Mutating an antibody Fv against the ribonuclease P protein component of Armatimonadota

This site on the ribonuclease P protein component from Armatimonadota poses a problem of mixed charge. Glutamates and aspartate lie close to arginines, with proline, leucine and tryptophan among them, so a side chain that complements one residue may repel its neighbour.

Target: MKTGLTRARFEEVFSTGKRVQAKFCRLMALPGEGRVGFAVSRKVGSIARRNRVRRRLAAAVRECAEPPDRELDIVVGARPEAADADFFEIVADLKQALTKMRERWESE

Starting Fv: VH: QVQLQQPGTDLVKPGASVKLSCKASGYTFTNSLMHWVKQRPGQGLEWIGNIFPYNGYKNQNEKFKNKATLTVDKSSSTAYMHLSSLTSEDSAVYYCAIGLSALKYWGQGTTLTVSS VL: DIVMTQSQKFMSTSVGDRVSVTCKASQNIYKYLAWYQQKPGQSPKALIYSASNRYSGVPDRFTGSGSGTDFTLTISDVQSEDLTEYFCEQNYSRPRTFGGGTKLEIK

Predicted starting complex, target first:
């Protein structure tokens, strides 16, 4: 997993990428260098709450048994429900979403 | 539909250089990494590297770092591979390809012959 | 570099048979394995990605299986057009590397 996206690339992935909705997260992705960025909904709450959710999401990405796709640039969005979700439920949800995202791009 | 068009053959002398082309159509050129693959009888398939047309970022097989240089021209949706200091070991079919988990779309290949 | 080994260079089979082509990785590559078919004079054609997923248009008789280091491409009900060459490829670690190939021949 590589460090985050440039601002311009983040905006492009966010606006034009294929999308996968899941229980606690949503993904947007385009083919790219395998970089991961994070977006946390303002509905999650305060800046402090959003930063905590962002850190938990980053940890969940690292906990996935297989790394995120190295040839997709991905934005991982936290849905409001993620704020109080169990960490391992977030991990499971993210693994499923990443698998579905790769399949969306492979089935083109 | 997705197409990658390559010239069929090229004949060059030892010591020279060549620039192989791959014209892409049927998809957004900047949304896929362009890969190059070498195939010689008896040596199988060798991945040379890829280039991301969005920003020119490239990953290259170390074996080819002093042999091949990858570039793109976004305005013409064309990828290029420059091969230098040609020897008989460079005689091969060279493919361009795009894909994700597998290389799903391939050009027809350019057969390069390096002959004195 | 990860070495991909296809131990059988040639395999003899008959139309209608079931044949399995094997591929072994020199280290754990999880599921990051693809299978290709290549007919003489043509570019490779991708059949299977992520070890077991068929691309659209690939006949159901082609099945990929395995994970980790040991992978198999199984062709059930072999057809005459299947008597050609097959390569595996890993995309877990750069550089991407290919197996040496397995040619299926008529018995």
């Amino acid at each position: 997993m590589k460090t985050g996206l440039t601002r311009a690339r983040f905006e492009e992935v966010f606006s034009t990428g294929k999308r996968v909705q899941a229980k606690f997260c949503r993904l947007m992705a385009l083919p790219g260098e395998g970089r991961v960025g994070f977006a946390v909904s303002r509905k999650v709450g305060s800046i402090a709450r959003r930063n905590r959710v962002r850190r938990r999401l980053a940890a969940a990405v690292r906990e996935c048994a297989e790394p995120p796709d190295r040839e997709l640039d991905i934005v991982v969005g936290a849905r409001p429900e993620a704020a109080d979700a169990d960490f391992f439920e977030i991990v499971a949800d993210l693994k499923q979403a990443l698998t579905k995202m790769r399949e969306r791009w492979e089935s083109e | 539909q997705v197409q990658l068009q390559q010239p069929g053959t090229d004949l060059v002398k030892p010591g020279a250089s060549v620039k192989l082309s791959c014209k892409a159509s049927g998809y957004t050129f900047t949304n896929s990494l362009m890969h190059w693959v070498k195939q010689r009888p008896g040596q199988g398939l060798e991945w040379i590297g890829n280039i991301f047309p969005y920003n020119g970022y490239k990953n290259q097989n170390e074996k080819f770092k002093n042999k091949a240089t990858l570039t793109v021209d976004k305005s013409s949706s064309t990828a290029y591979m420059h091969l230098s200091s040609l020897t008989s070991e460079d005689s091969a079919v060279y493919y361009c390809a795009i894909g994700l988990s597998a290389l799903k779309y391939w050009g027809q290949g350019t057969t390069l012959t390096v002959s004195s | 570099d990860i070495v991909m080994t296809q131990s059988q260079k040639f395999m003899s089979t008959s139309v209608g048979d079931r044949v399995s082509v094997t591929c072994k990785a020199s280290q754990n590559i999880y599921k990051y394995l693809a299978w290709y078919q290549q007919k003489p004079g043509q570019s490779p054609k991708a059949l299977i990605y992520s070890a077991s997923n068929r691309y659209s248009g690939v006949p159901d008789r082609f099945t990929g299986s395995g994970s980790g280091t040991d992978f198999t491409l199984t062709i059930s009900d072999v057809q005459s057009e299947d008597l050609t060459e097959y390569f595996c490829e890993q995309n877990y670690s750069r550089p991407r590397t290919f197996g040496g190939g397995t040619k299926l021949e008529i018995k």

All structures and binding changes here are computed, and none is confirmed by measurement. Binder residues carry H: for the heavy chain or L: for the light chain, and target residues have no prefix. Numbering is sequential along each chain. Each round mutates the template, meaning the best design so far.

Round 1. The mutation is L:Lys31 to Gly, in CDR-L1, where the lysine lies against Glu66 and forms a salt bridge with it. Predicted binding is steady, and the template stays. Glycine only grazes Glu66, while H:Tyr57 gains a hydrogen bond to the Gly32 backbone and L:Tyr92 gains one to Arg70. The salt bridge appears dispensable.

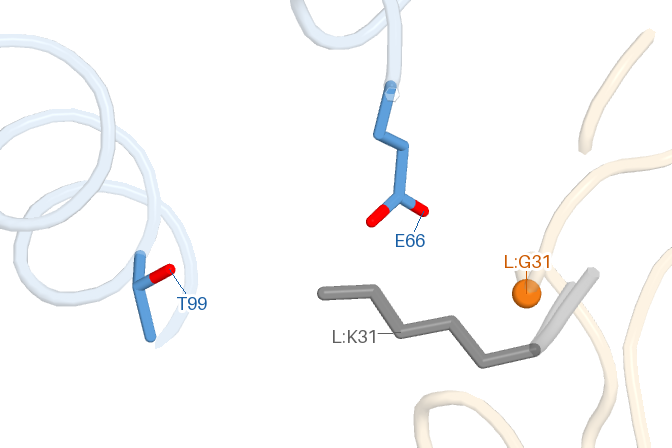
L:Lys31 to Gly beside Glu66 and Thr99, with the old side chain gray, the new residue orange and target residues blue. Each close-up shows one of several predicted models, with close polar atoms joined by dashes; only those that persist from model to model count as bonds in the text.

Round 2. L:Ser93 to Asp replaces a CDR-L3 residue that just brushes Arg70. The variant shows essentially unchanged predicted binding and is not kept. The aspartate forms a salt bridge with Arg70 and H:Asn31 engages Lys18, but L:Lys31 loses its bridge to Glu66. The gains and loss may cancel.

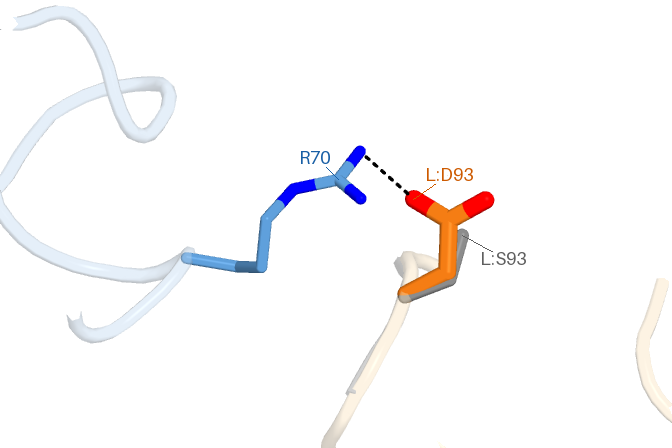
L:Ser93 to Asp beside Arg70, with the old binder laid onto the new pose.

Round 3. H:Lys104 to Arg, in CDR-H3, comes with L:Arg94 to Lys, in CDR-L3. The old contacts are marginal, H:Lys104 with Glu106 and Glu108, and L:Arg94 with Arg70. In the model, the variant seems to bind about as strongly as the template, which stays. H:Arg104 only skims Glu106, L:Lys94 pairs with Glu71, and L:Lys31 loses its salt bridge. Both swaps preserve positive charge, which may explain the tolerance.

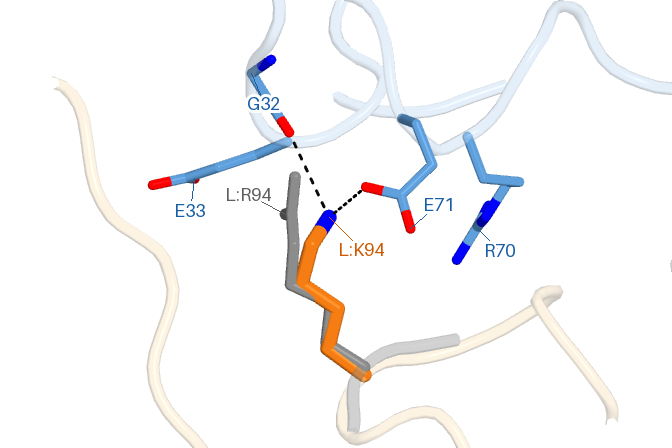
L:Arg94 to Lys near Glu33, Arg70 and Glu71, with the old binder overlaid on the new pose.

Round 4. H:Tyr54 to Val removes a CDR-H2 ring resting on Glu12, and L:Lys31 to Asn removes the charge partner of Glu66. Carrying both, the binder forms a predicted interaction that roughly matches the template's, and neither is kept. Neither new residue holds a target contact. New contacts elsewhere, from H:Leu33 and H:Asn50 to Glu71 and from H:Tyr57 to Lys2, may compensate.

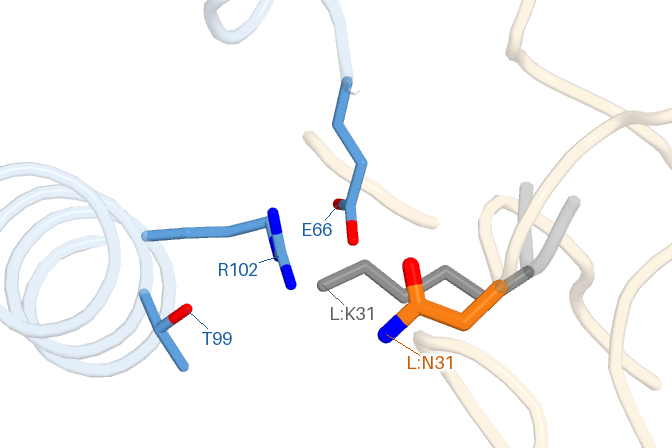
L:Lys31 to Asn with Glu66, Thr99 and Arg102.

Round 5. L:Lys31 to Ser replaces the lysine that pairs with Glu66. With this mutation the predicted interaction is reinforced, and the variant becomes the template. Serine hydrogen-bonds to Glu66 through both backbone and side chain. Neighbouring L:Tyr32 gains a bond to the Asp69 backbone, H:Asn31 to Lys18, and H:Tyr57 to the Gly32 backbone. A short hydroxyl side chain probably seats the loop against Glu66 in a way that glycine and asparagine do not.

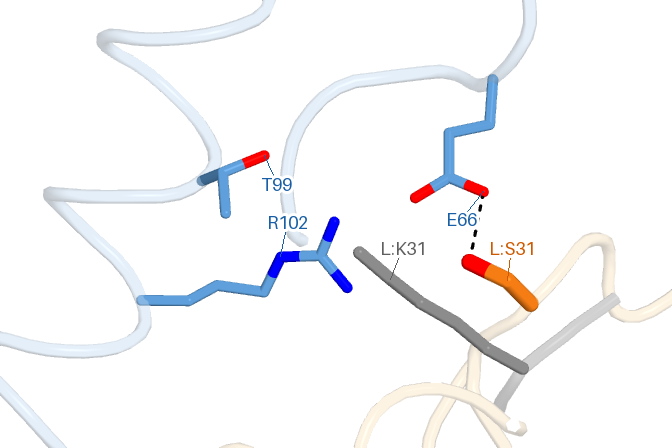
L:Lys31 to Ser with Glu66, Thr99 and Arg102.

Round 6. H:Tyr57 to Arg changes a CDR-H2 residue that covers Pro31 and Gly32 and hydrogen-bonds to Glu33 and the Gly32 backbone. Predicted binding is far lower, and the template stays. Arginine forms a salt bridge with Glu33 but sits close to Arg9. Lost ring packing and repulsion between like charges likely outweigh the new pair.

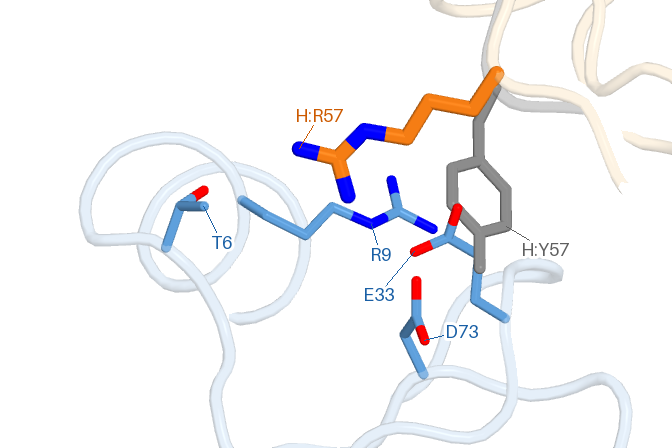
H:Tyr57 to Arg near Arg9, Glu33 and Asp73, with the old binder superposed on the new pose.

Round 7. H:Leu33 to Met, in CDR-H1, comes with H:Gly99 to Ile, in CDR-H3. The leucine rests on Pro31, and the glycine hardly reaches Glu106. The variant shows greatly reduced predicted binding and is dropped. Methionine still meets Pro31, isoleucine grazes Trp105 and Glu106, and H:Asn31 loses its bond to Lys18. These contacts do not explain so large a fall. A branched residue in place of glycine could strain the loop, but neither mutation is tested alone.

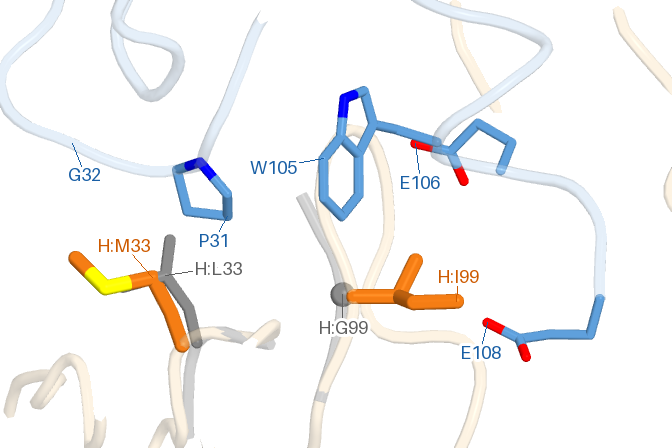
H:Leu33 to Met and H:Gly99 to Ile near Pro31, Trp105 and Glu106, with the old binder laid onto the new pose.

Round 8. L:Arg96 to Tyr replaces a CDR-L3 residue that forms a salt bridge with Glu71. In the model, the variant seems to bind less strongly than the template, which stays. Tyrosine hydrogen-bonds to Glu71, and the pose shifts, separating H:Leu33 from Pro31 and H:Phe52 from Trp105. The charge pair probably helps to position the whole Fv.

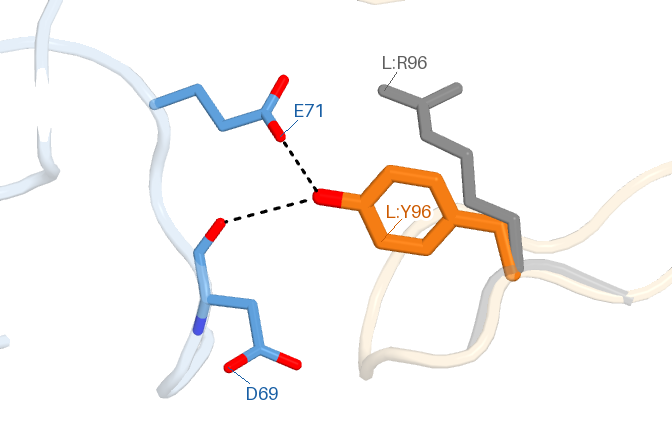
L:Arg96 to Tyr beside Asp69 and Glu71, with the old binder overlaid on the new pose.

Round 9. L:Tyr32 to Asn, in CDR-L1, accompanies L:Tyr92 to Gly, in CDR-L3. L:Tyr32 lies against Glu66, Asp69 and Arg102 and hydrogen-bonds to the backbone of Pro67 and Asp69, while L:Tyr92 leans on Arg70 and hydrogen-bonds to it. Carrying both mutations, the binder forms a weaker predicted interaction, and the template stays. L:Asn32 has no lasting contact, and L:Gly92 offers only a backbone hydrogen bond to Arg70. Lost aromatic surface is the likely cost, though each ring's share is unknown.

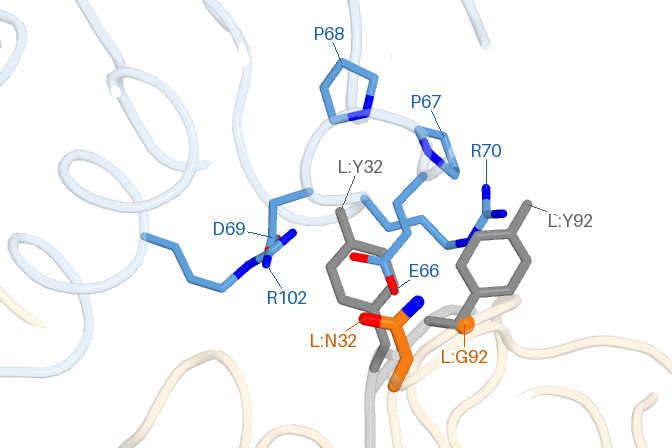
L:Tyr32 to Asn and L:Tyr92 to Gly with Glu66 through Arg70 and Arg102.

Round 10. L:Arg94 to Asn changes a residue that, in this template, forms a salt bridge with Glu33 and hydrogen-bonds to the Gly32 backbone. The predicted interaction is severely undermined, and the mutation is dropped. Asparagine holds no target contact, and H:Tyr57 also loses its bond to Gly32. Given the tolerance for lysine in round 3, this position seems to need a long, positive side chain.

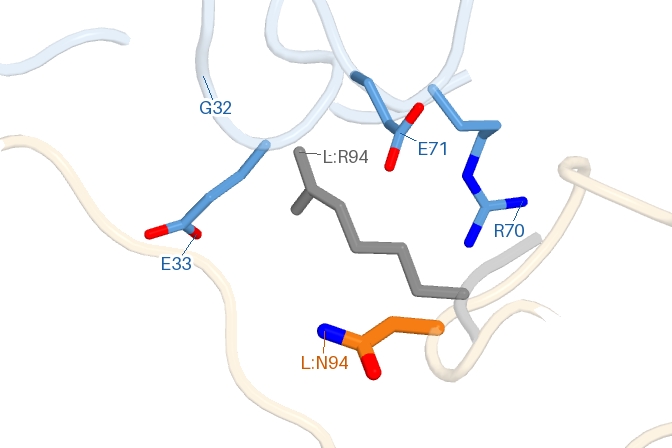
L:Arg94 to Asn with Gly32, Glu33, Arg70 and Glu71.

Round 11. H:Leu100 to Phe, in CDR-H3, comes with L:Ser93 to Asp. The leucine touches Glu71, Leu72 and Trp105, and its backbone hydrogen-bonds to Glu106, whereas the serine has no stable contact. Predicted binding is higher, and both mutations enter the template. Phenylalanine keeps the leucine's packing partners and extends to Asp69 and Arg102, the aspartate pairs with Arg70, and H:Val2 and H:Tyr27 now meet Glu108. The larger ring plausibly fills this patch better. The aspartate made little difference in round 2, but that was on an earlier template, so it may contribute here.

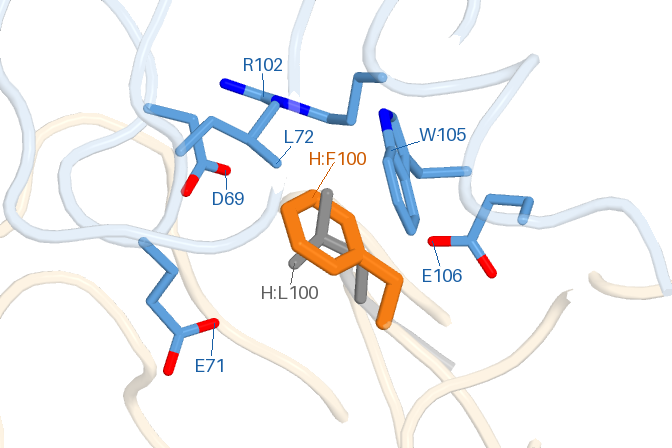
H:Leu100 to Phe among Asp69, Glu71, Leu72, Arg102, Trp105 and Glu106.

Round 12. L:Tyr92 to Phe removes the hydroxyl from a residue that both rests on Arg70 and hydrogen-bonds to it. The variant shows about unchanged predicted binding and is not kept. Phenylalanine lies against Arg70 and Pro67, suggesting that the ring suffices. H:Val2 and H:Tyr27 leave Glu108 at no evident cost.

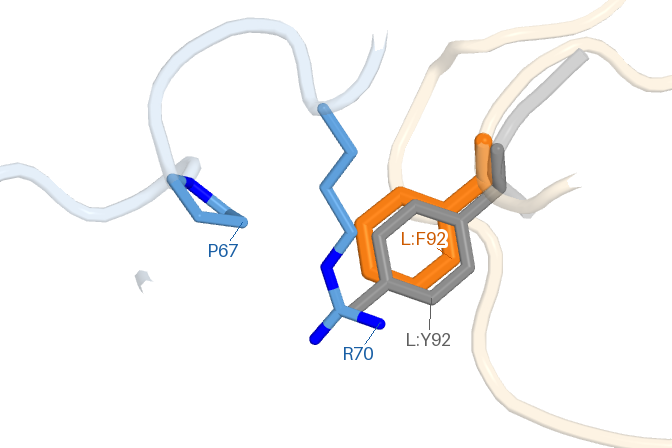
L:Tyr92 to Phe beside Pro67 and Arg70.

Round 13. H:Ser101 to Asp changes a CDR-H3 residue that hydrogen-bonds to Glu106 through backbone and hydroxyl. In the model, the variant seems to bind less strongly than the template, which stays. Aspartate keeps the backbone bond and pairs with Arg102, but it puts a negative charge beside Glu106, and several contacts with Glu108 disappear. Repulsion in place of a hydrogen bond probably costs more than the salt bridge returns.

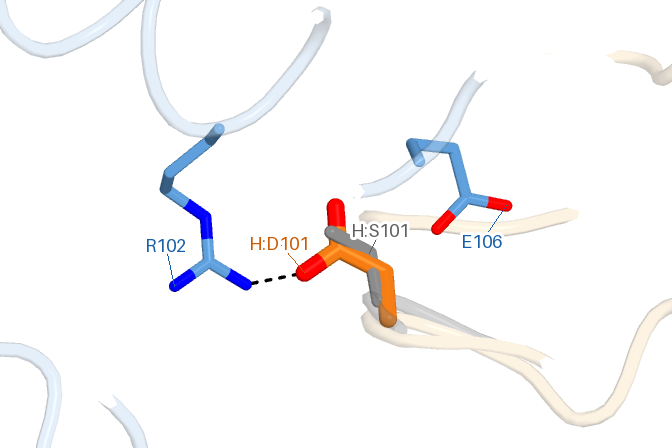
H:Ser101 to Asp with Arg102 and Glu106.

Round 14. H:Ser101 to Tyr comes with L:Tyr32 to Ile. The serine bonds to Glu106, and L:Tyr32 engages Glu66, Pro67, Asp69 and Arg102. Carrying both mutations, the binder forms a weaker predicted interaction, and neither is kept. H:Tyr101 touches Pro68, Glu71, Arg102 and Glu106 and bonds to the Pro68 backbone, while L:Ile32 merely rests on Pro67 and Pro68. The new packing apparently fails to replace the original hydrogen bonds, though the two effects cannot be separated.

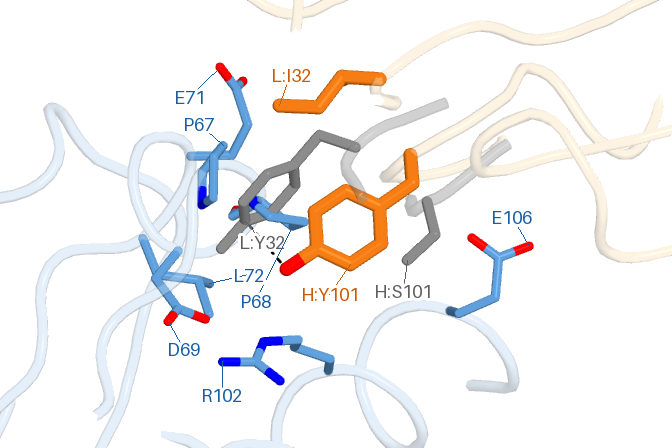
H:Ser101 to Tyr and L:Tyr32 to Ile near Pro67, Pro68, Asp69, Arg102 and Glu106.

Round 15. L:Tyr92 to Asp comes with L:Arg94 to His. The tyrosine holds Arg70, and the arginine contacts Gly32, Glu33 and Glu71. With this pair the predicted interaction is undermined, and the template stays. L:Asp92 forms a salt bridge with Arg70, while L:His94 bonds to Glu71 but no longer reaches Gly32 or Glu33. Losing the arginine is a plausible cause, as in round 10, although the missing ring may also matter.

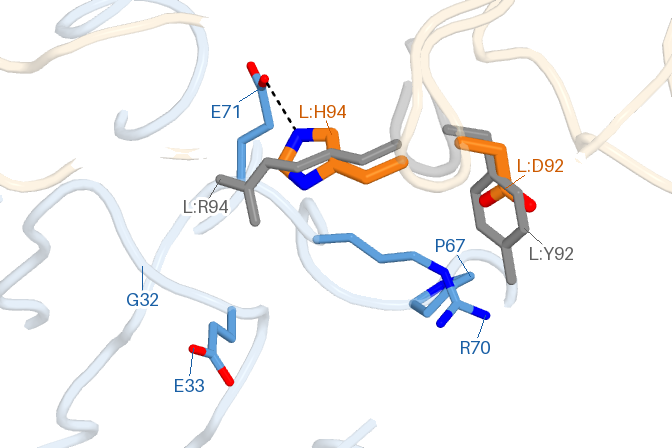
L:Tyr92 to Asp and L:Arg94 to His with Gly32, Glu33, Pro67, Arg70 and Glu71.

The best design overall comes from round 11 and carries L:Lys31 to Ser, L:Ser93 to Asp and H:Leu100 to Phe. It is predicted to bind far better than the starting Fv, and its interface is modelled with confidence.

Final Fv: VH: QVQLQQPGTDLVKPGASVKLSCKASGYTFTNSLMHWVKQRPGQGLEWIGNIFPYNGYKNQNEKFKNKATLTVDKSSSTAYMHLSSLTSEDSAVYYCAIGFSALKYWGQGTTLTVSS VL: DIVMTQSQKFMSTSVGDRVSVTCKASQNIYSYLAWYQQKPGQSPKALIYSASNRYSGVPDRFTGSGSGTDFTLTISDVQSEDLTEYFCEQNYDRPRTFGGGTKLEIK

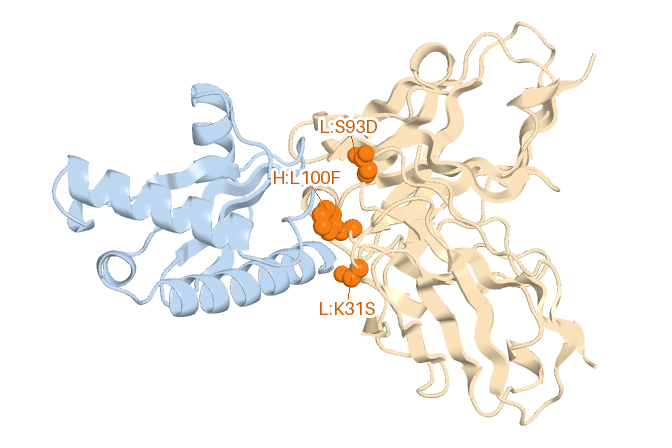
The final complex, with the target pale blue, the binder pale orange and the side chains that differ from the start as orange spheres.

The predictions favor aromatic packing supported by well-placed polar groups. Phenylalanine at H:100 covers the patch around Leu72 and Trp105, tyrosine at H:57 covers Pro31 and Gly32, and tyrosine at L:32 spans the Glu66 to Asp69 loop and Arg102. Either tyrosine or phenylalanine suits L:92 against Arg70. Long, positive side chains are favored at L:94 and L:96, facing Glu33 and Glu71, and aspartate at L:93 is compatible with Arg70. For Glu66 and Glu106, the preferred partners are small hydroxyl donors, the serines at L:31 and H:101.

The predictions argue against adding a salt bridge that also brings like charges together, as at H:57 and H:101. They also disfavor giving up the positive charge at L:94 or L:96, stripping the rings from L:32 and L:92 together, and combining methionine at H:33 with isoleucine at H:99.